# Side chains at a nanobody interface with a DUF3168 protein

The starting design is a 122-residue nanobody modelled against a DUF3168 domain-containing protein from Rhizorhabdus, with CDR2 along a target helix and CDR3 beside a target strand. All structures and binding verdicts here come from computation, not experiment.

Target sequence: MEEWLRAKMLASAGITAIAGNHVDWGLRPAGDQMPGIGLTVISNPLARRMTGKPTWRDARVQADCWATTPGEAIRLGRAIEDQFEGLRETVDGKKYRVFVIDADGKTEPDAARIAHRAQVDLRISYQV

Starting nanobody: QVQLVESGGGVVQAGGSLRLSCAASGSISRIKDMAWYRQAPGNVRRLVAAIHESPRLTNYEDSVRGRFTISRDNAENTVSLQMNSLKPEDTAIYYCNVLYRDRSSGDLEASWGQGTQVTVSS

Structure prediction before any mutation:
């Protein structure tokens, strides 16, 4: 799931037009890494197994959209929403489904540098 | 359902050119992103180029930038990849990927083509 999500963000022309290649797990962009996206797994519970059914996980992922202006951070969050809200994809026979849970992210100023953060929460249901 | 038909692969000498095409048809209300990926033997499938529904927004893998050009024809729901100055390391199966809204369900889907072989001989 982690590799799939990062690769999917880096493949999005809408996201990379803002963030370039600055998308990674645990990333807090600084300097020339901004704008950028830091990804964090909040939870990844295993769905209850049904006899004869594929095993699923139901991850919650937080995407922190960092930029030098509040508007750019919000636009980066919107680019994530545009790519992922309701997305279905099958890769090597394994199904992925994504929902945007919350995209009303606040802008968080950083006193040590000019930085703003907008948060996007994703739910990712996927076959293991 | 959506059908993706890739064409334009083949064998070419190093320094040559090929143009790949992928046409999308079926239950489509809106095509968002279109992309080309490639998979060399023993490697994972990796992005080559992507084009947004606003076609001035493009993304290229660094090794193809300046040599490859992605374009789209929205009237024909077609994405093309012009590949110039081909190198042996460009040898791979090339796959079309299309992000779209399904007409009947309204759901967002990303679908893959079957792949087309590109072979660059030295």
């Amino acid at each position: 799931m982690e590799e799939w999500l990062r690769a999917k963000m880096l493949a999005s022309a809408g996201i990379t037009a803002i963030a370039g290649n600055h998308v990674d797990w645990g990333l807090r962009p600084a300097g020339d890494q901004m704008p950028g996206i830091g990804l964090t797994v909040i939870s990844n519970p295993l769905a209850r197994r049904m006899t004869g059914k594929p095993t699923w996980r139901d991850a919650r992922v937080q995407a922190d959209c960092w930029a030098t202006t509040p508007g750019e951070a919000i636009r980066l969050g919107r680019a994530i929403e545009d790519q992922f809200e309701g997305l279905r994809e099958t890769v090597d026979g394994k199904k992925y489904r994504v929902f945007v849970i919350d995209a009303d992210g606040k802008t968080e100023p950083d006193a040590a540098r000019i930085a703003h953060r907008a948060q996007v929460d994703l739910r990712i249901s996927y076959q293991v | 359902q959506v059908q993706l038909v890739e064409s334009g692969g083949g064998v070419v000498q190093a320094g040559g050119s090929l143009r790949l095409s992928c046409a999308a048809s079926g239950s489509i209300s809106r095509i968002k992103d279109m992309a080309w990926y490639r998979q060399a033997p023993g490697n994972v499938r990796r992005l080559v180029a992507a084009i947004h529904e606003s076609p001035r927004l493009t993304n290229y893998e660094d090794s193809v930038r300046g040599r490859f050009t992605i374009s789209r024809d929205n009237a024909e729901n077609t994405v093309s990849l012009q590949m110039n100055s081909l190198k042996p390391e460009d040898t791979a199966i090339y796959y079309c990927n299309v992000l779209y809204r399904d007409r009947s369900s309204g759901d967002l889907e990303a679908s893959w083509g079957q792949g087309t072989q590109v072979t660059v001989s030295s």

Numbering runs sequentially along each chain rather than following an antibody scheme. At the helix, binder L47 and L57 rest against target A11 and A17, while binder N59 hydrogen bonds to the backbone of target L10. At the strand, binder L108 and A110 form backbone hydrogen bonds with target R88, whose side chain makes a salt bridge with binder D107. Binder N97 and W112 hydrogen bond to target E89. On another helix, target D82 pairs with binder K32 but also lies near the like charge of binder E53.

Each trial makes substitutions in the template, the best binder design so far.

## Trial 1

Changing I to L at position 51 and L to D at position 57, both in CDR2, comes out far behind in the prediction. In the template, binder I51 grazes target A13 and binder L57 lies against target A17. The variant cannot be placed reliably. A carboxylate probably suits alanine's methyl group poorly, but the substitutions cannot be judged separately.

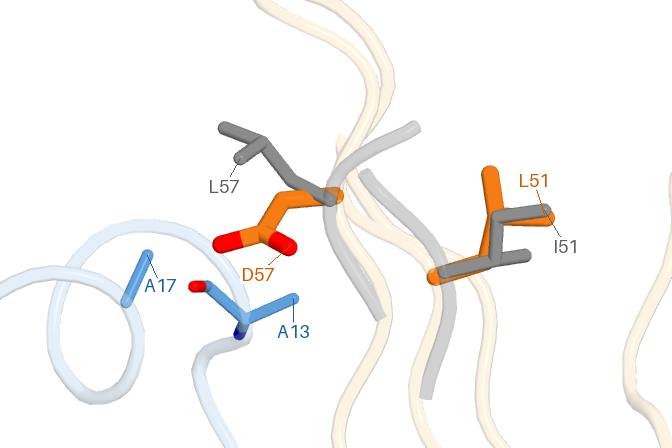
L to D at position 57 and I to L at position 51, laid onto the template's pose, with old side chains gray, new ones orange and target A13 and A17 blue. Throughout, dashed lines are the polar contacts of just the one model drawn; the discussion ignores those that don't recur across predictions.

## Trial 2

L to H at position 108, in CDR3, is expected to hurt greatly. The histidine keeps backbone bonding to target R88 and adds a hydrogen bond to the backbone of target E85, but loses the leucine's contact with target L87. The polar bond apparently does not repay the lost hydrophobic packing.

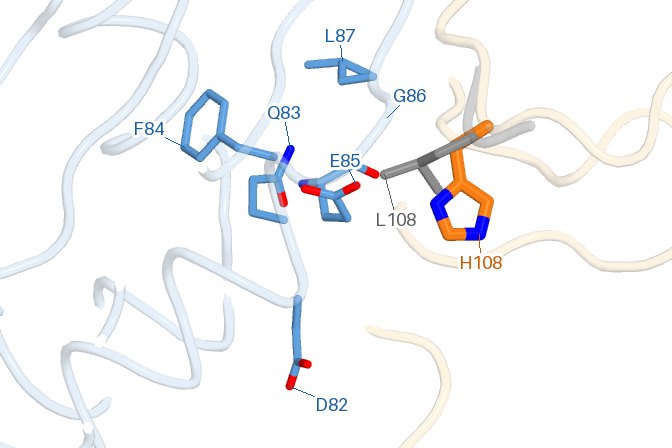
L to H at position 108, with target D82 through L87.

## Trial 3

A to V at position 50 in CDR2, with A to G at position 110 in CDR3, leaves predicted binding about the same, so the template stays. The alanine at 50 only skims target A11 and A13, whereas valine settles against A11. Binder G110 retains backbone bonding to target R88 but gives up packing against target E89.

Elsewhere, binder V44 and L47 gain contact with target E3 and L10. Like charges separate at binder E53 and target D82, but meet at binder R46 and target R6. Gains and losses may cancel.

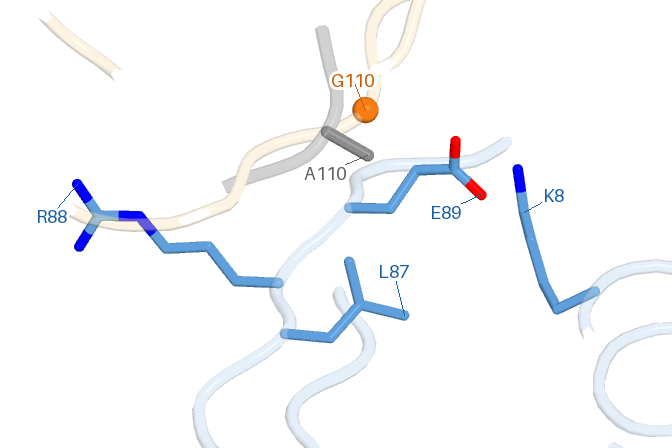
A to G at position 110, with target K8, L87, R88 and E89.

## Trial 4

With D to I at position 33 in CDR1 and D to M at position 107 in CDR3, the design is a far poorer predicted binder. In the template, binder D33 lightly contacts target S12, A13, G14 and Q83, and binder D107 pairs with target R88. No dependable complex emerges. Methionine cannot form that salt bridge, though the isoleucine may share responsibility.

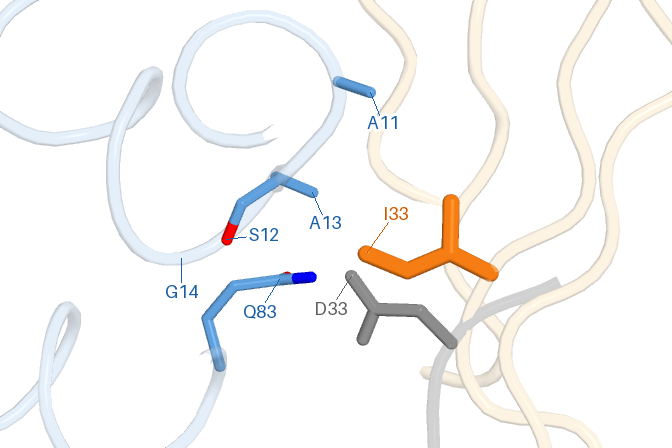
D to I at position 33, with target A11 through G14 and Q83.

## Trial 5

D to G at position 33 together with L to G at position 108 is computed to be strongly unfavorable. The variant's position on the target is uncertain. Glycine removes both the aspartate near target A13 and the leucine against target L87, and may also loosen both binder loops.

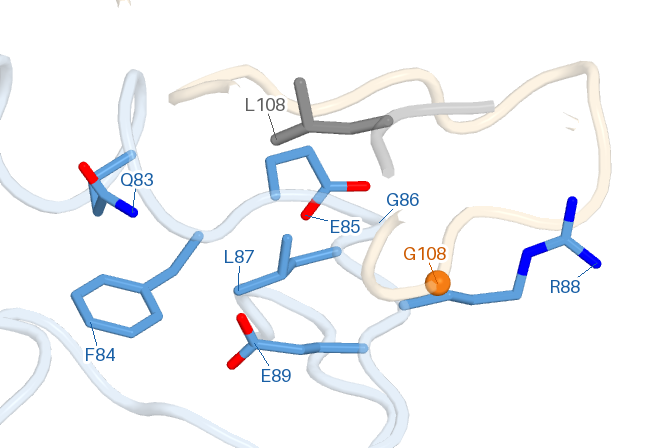
L to G at position 108, laid onto the template's pose, with target Q83 through E89.

## Trial 6

The CDR3 substitutions L to S at position 99, L to T at position 108 and A to Q at position 110 make the design much less likely to bind, by the model. The original side chains respectively brush target Q83 and L87, lean on L87, and meet E89. No trustworthy pose results, plausibly because a nonpolar face of the loop has turned polar.

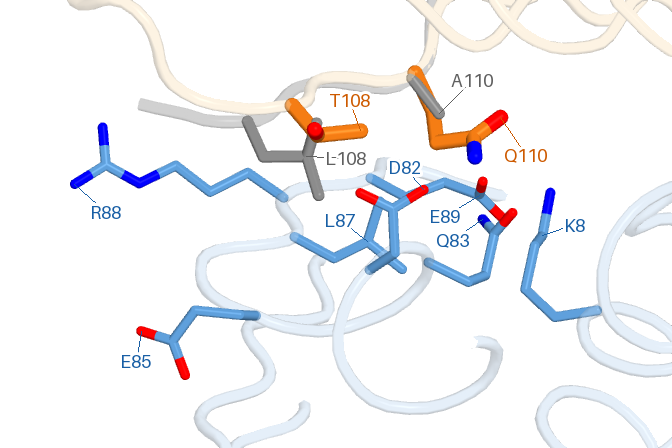
L to T at position 108 and A to Q at position 110, with target residues including L87, R88 and E89.

## Trial 7

L to I at position 99, L to N at position 108 and E to L at position 109 together fall far behind in the prediction. Binder L99 and E109 only graze target L87 in the template, whereas L108 sits against it. The new arrangement is unresolved, but a leucine at 109 does not rescue this combination, perhaps because neighboring side chains in an extended segment point opposite ways.

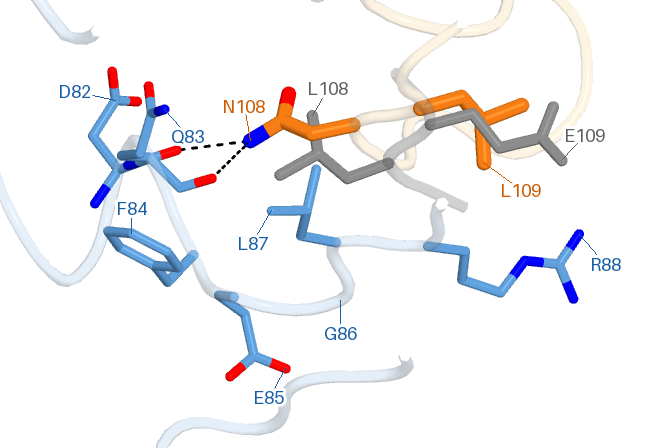
L to N at position 108 and E to L at position 109, with target D82 through R88.

## Trial 8

R to S at position 56, in CDR2, comes out ahead in the prediction and is carried into the template. Neither side chain touches the target consistently, so the contacts do not explain the gain.

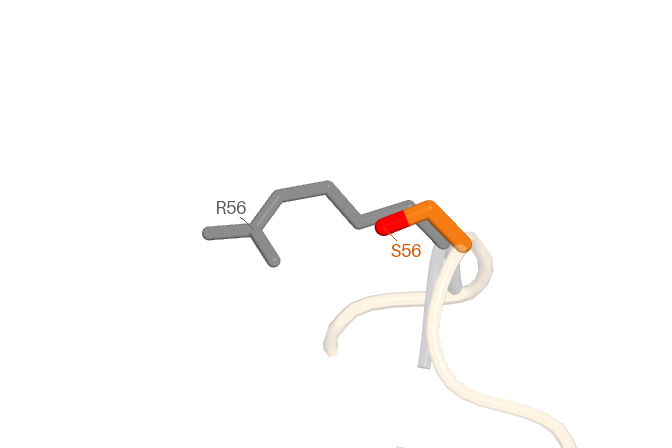
R to S at position 56, with no target residue close enough to draw.

## Trial 9

D to N at position 33, S to T at position 105 and D to E at position 107 give a better predicted binder, and all enter the template. The aspartate at 33 made only glancing contact, but the asparagine hydrogen bonds to the backbone of target A11 and A13. Its amide can donate to carbonyl oxygens, which a carboxylate cannot. The longer binder E107 forms salt bridges with target R97 as well as R88, while position 105 stays out of lasting contact.

Binder H52 also gains packing against target G14, and binder K32 trades its backbone hydrogen bond to target D82 for packing, keeping the salt bridge. The new polar bonds plausibly help, but no substitution is isolated.

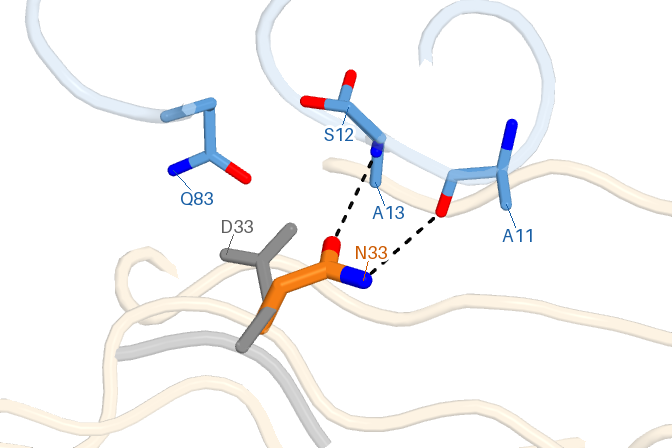
D to N at position 33, with target A11, S12, A13 and Q83.

## Trial 10

K to L at position 32, E to D at position 107 and L to I at position 108 are expected to hurt badly, and the model finds no convincing placement. Leucine cannot reproduce binder K32's salt bridge with target D82. Isoleucine branches closer to the backbone and may fit poorly where binder L108 now meets target Q83, F84 and L87. Aspartate at 107 already paired with target R88 in the starting design, making it a less likely culprit.

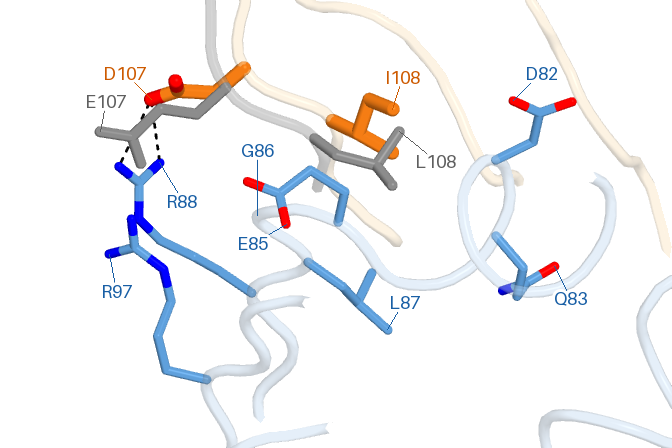
L to I at position 108 and E to D at position 107, with target residues including L87, R88 and R97.

## Trial 11

By the model, L to P at position 108 makes binding far less likely. The proline touches target G86, but packing against target Q83, F84 and L87 disappears, as does backbone bonding to target R88. Binder K32 also loses its packing against target D82. Proline has no amide hydrogen to donate, which probably compounds the loss of the leucine.

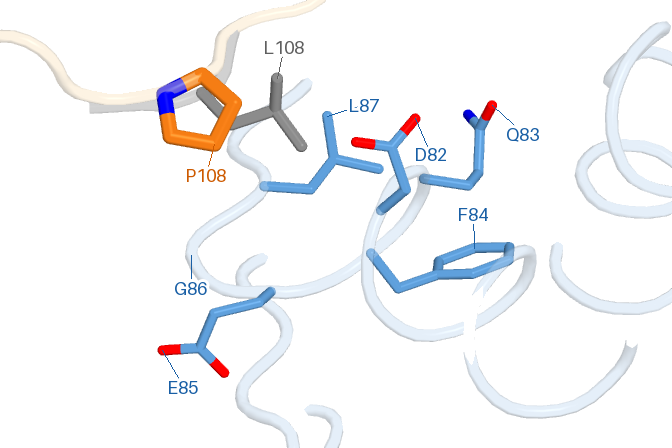
L to P at position 108, with target D82 through L87.

## Trial 12

The pair L to R at position 108 and E to Q at position 109 is computed to be highly unfavorable. Binder R108 keeps backbone bonding to target R88, lies against target D82 and E85, hydrogen bonds to their backbones and forms a salt bridge with D82. Binder Q109 packs against target R88 and bonds to its backbone, where the glutamate made only light contact.

However, position 108 no longer packs against target Q83, F84 and L87. As with histidine, added polar bonds seem not to compensate, although Q109 could contribute to the decline.

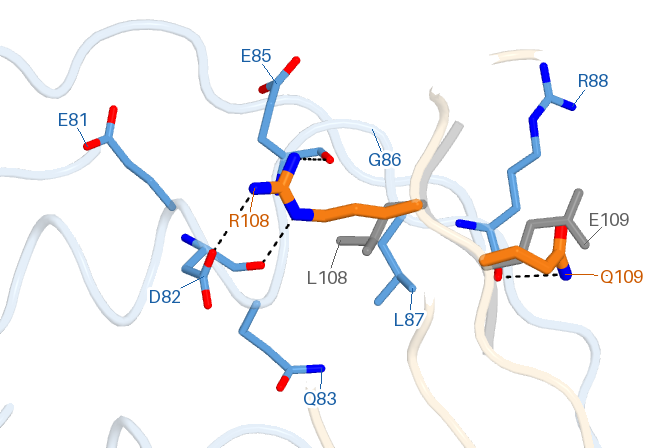
L to R at position 108 and E to Q at position 109, with target residues including D82, E85, L87 and R88.

## Trial 13

H to S at position 52, L to I at position 57 and L to E at position 108 yield a much poorer predicted binder, with no reliable pose. In the template, binder H52 covers target A13 and G14, and binder L57 meets target A17. Serine offers less surface to that helix, while glutamate would bring charge beside the nonpolar target F84 and L87. Either could matter.

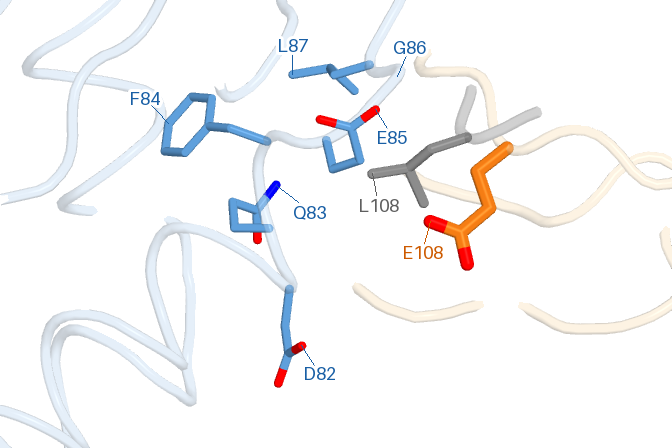
L to E at position 108, with target D82 through L87.

## Trial 14

Combining A to V at position 50, N to Y at position 59 and N to Y at position 97 comes out far behind in the prediction. In the template, binder N59 bonds to the backbone of target L10 and touches T16, while binder N97 bonds to target K8 and E89. The variant cannot be positioned with confidence. Since V50 was tolerated in trial 3, suspicion falls on the tyrosines, which may be too bulky to preserve those bonds.

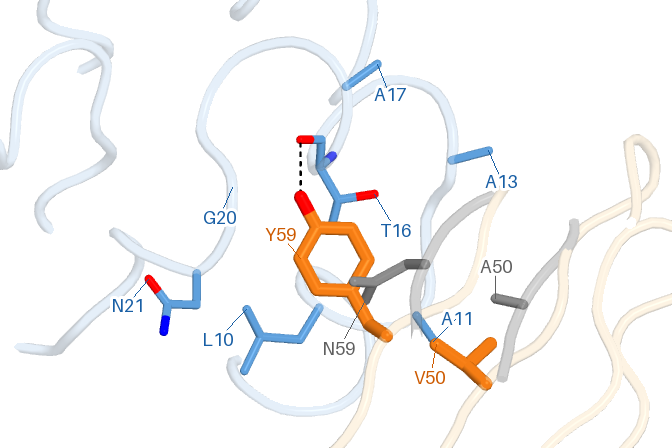
N to Y at position 59 and A to V at position 50, with target residues including L10, A11, A13 and T16.

## Trial 15

L to F at position 57, N to I at position 59 and L to I at position 108 are expected to hurt severely. The model settles on no credible complex. An isoleucine side chain cannot bond to target L10 as binder N59 does, and the other substitutions reshape the groups facing target A17 and L87. Their separate effects are unknown.

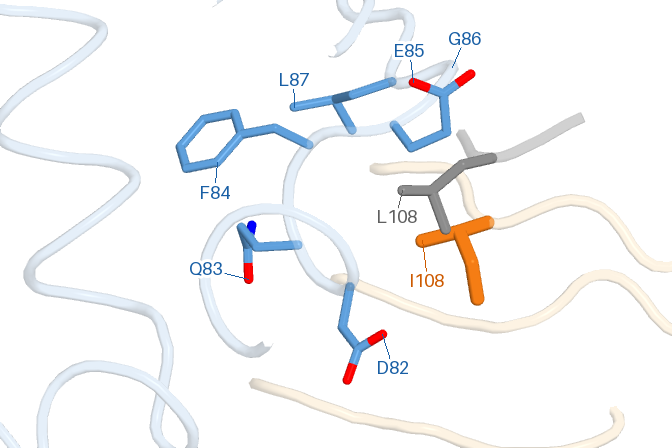
L to I at position 108, with target D82 through L87.

## Trial 16

I to V at position 31 in CDR1, with S to D at position 54 in CDR2, is computed to be favorable, and both join the template. Neither position holds a persistent target contact before or after. An effect on loop shape is possible, but the contacts supply no explanation.

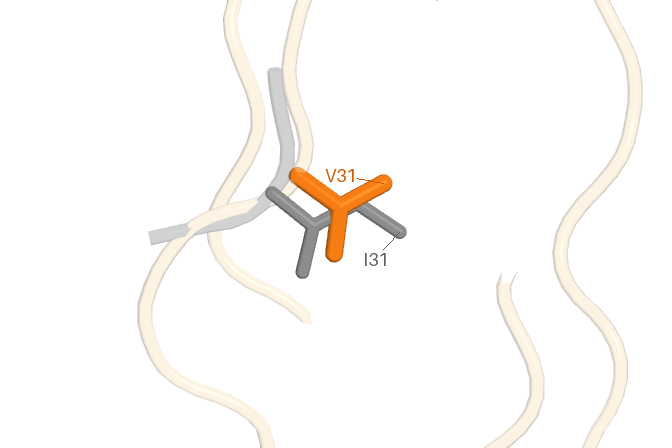
I to V at position 31, with no target residue near enough to show.

## Trial 17

With K to L at position 32, E to D at position 107 and L to Y at position 108, the design is far less likely to bind, by the model, and its placement is doubtful. In this template, binder K32 bonds to the backbone of target D82, E107 pairs with target R88, and L108 meets target L87. Losing the lysine's amine or crowding in an aromatic ring could each be responsible.

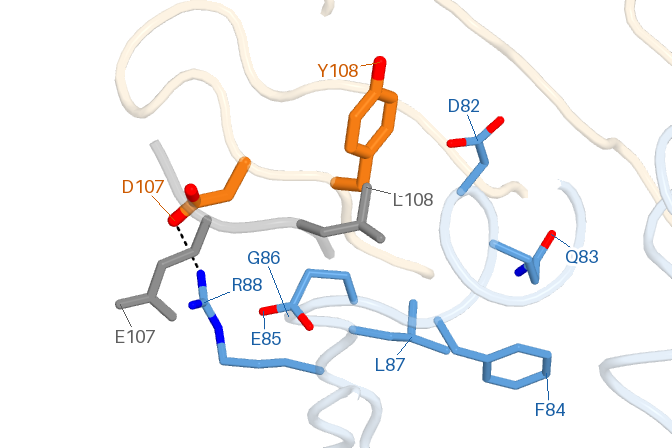
L to Y at position 108 and E to D at position 107, with target D82 through R88.

## Trial 18

L to I at position 57 is roughly neutral in the prediction and is not adopted. The side chain's contact shifts from target A17 to A13, while binder H52 loses its packing against target A13 and G14. This surface seems to accept either aliphatic shape, suggesting that the other substitutions account for trial 13.

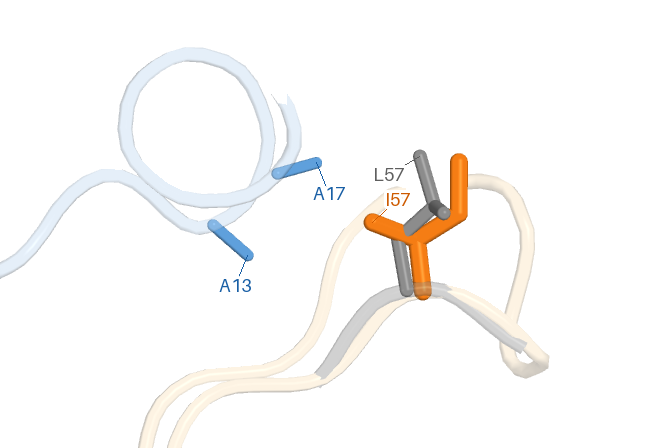
L to I at position 57, with target A13 and A17.

## What the target asks of a binder

The best design is the template from trial 16, which carries V31, N33, D54, S56, T105 and E107. It comes out far ahead of the start in the prediction, with a confidently modelled interface.

Final nanobody: QVQLVESGGGVVQAGGSLRLSCAASGSISRVKNMAWYRQAPGNVRRLVAAIHEDPSLTNYEDSVRGRFTISRDNAENTVSLQMNSLKPEDTAIYYCNVLYRDRSTGELEASWGQGTQVTVSS

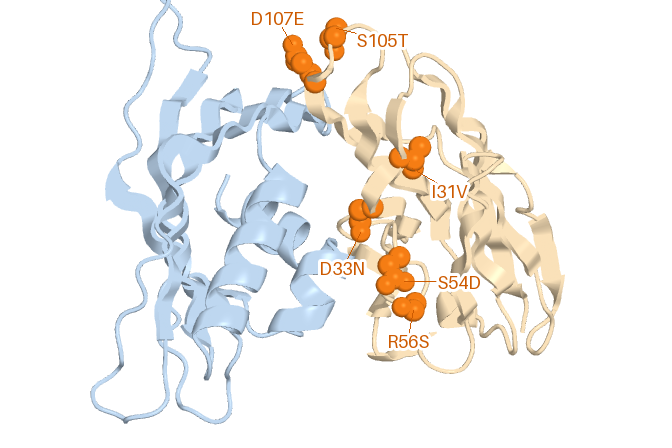
The final complex, with the target pale blue, the binder pale orange and side chains that differ from the start as orange spheres.

Along the target strand, the predictions favor leucine at binder position 108 against target L87, with binder 108 and 110 bonding backbone to backbone with target R88. Every variant replacing that leucine falls far behind, though only histidine and proline are tested alone. The favored design also supplies an acid at 107 for target R88, and hydrogen bonds from N97 and W112 to target E89.

At the helices, the predictions favor compact amides at binder 33 and 59 for the backbone of target L10, A11 and A13, and lysine at 32 for target D82, although this evidence comes from combined substitutions. Binder L47, H52 and L99 rest against target A11, A13 and Q83 respectively, and position 57 accepts leucine or isoleucine.

The predictions argue against trading hydrophobic packing at 108 for extra polar bonds, interrupting the backbone pairing with proline and, less directly, replacing the hydrogen-bonding side chains with bulky or nonpolar ones.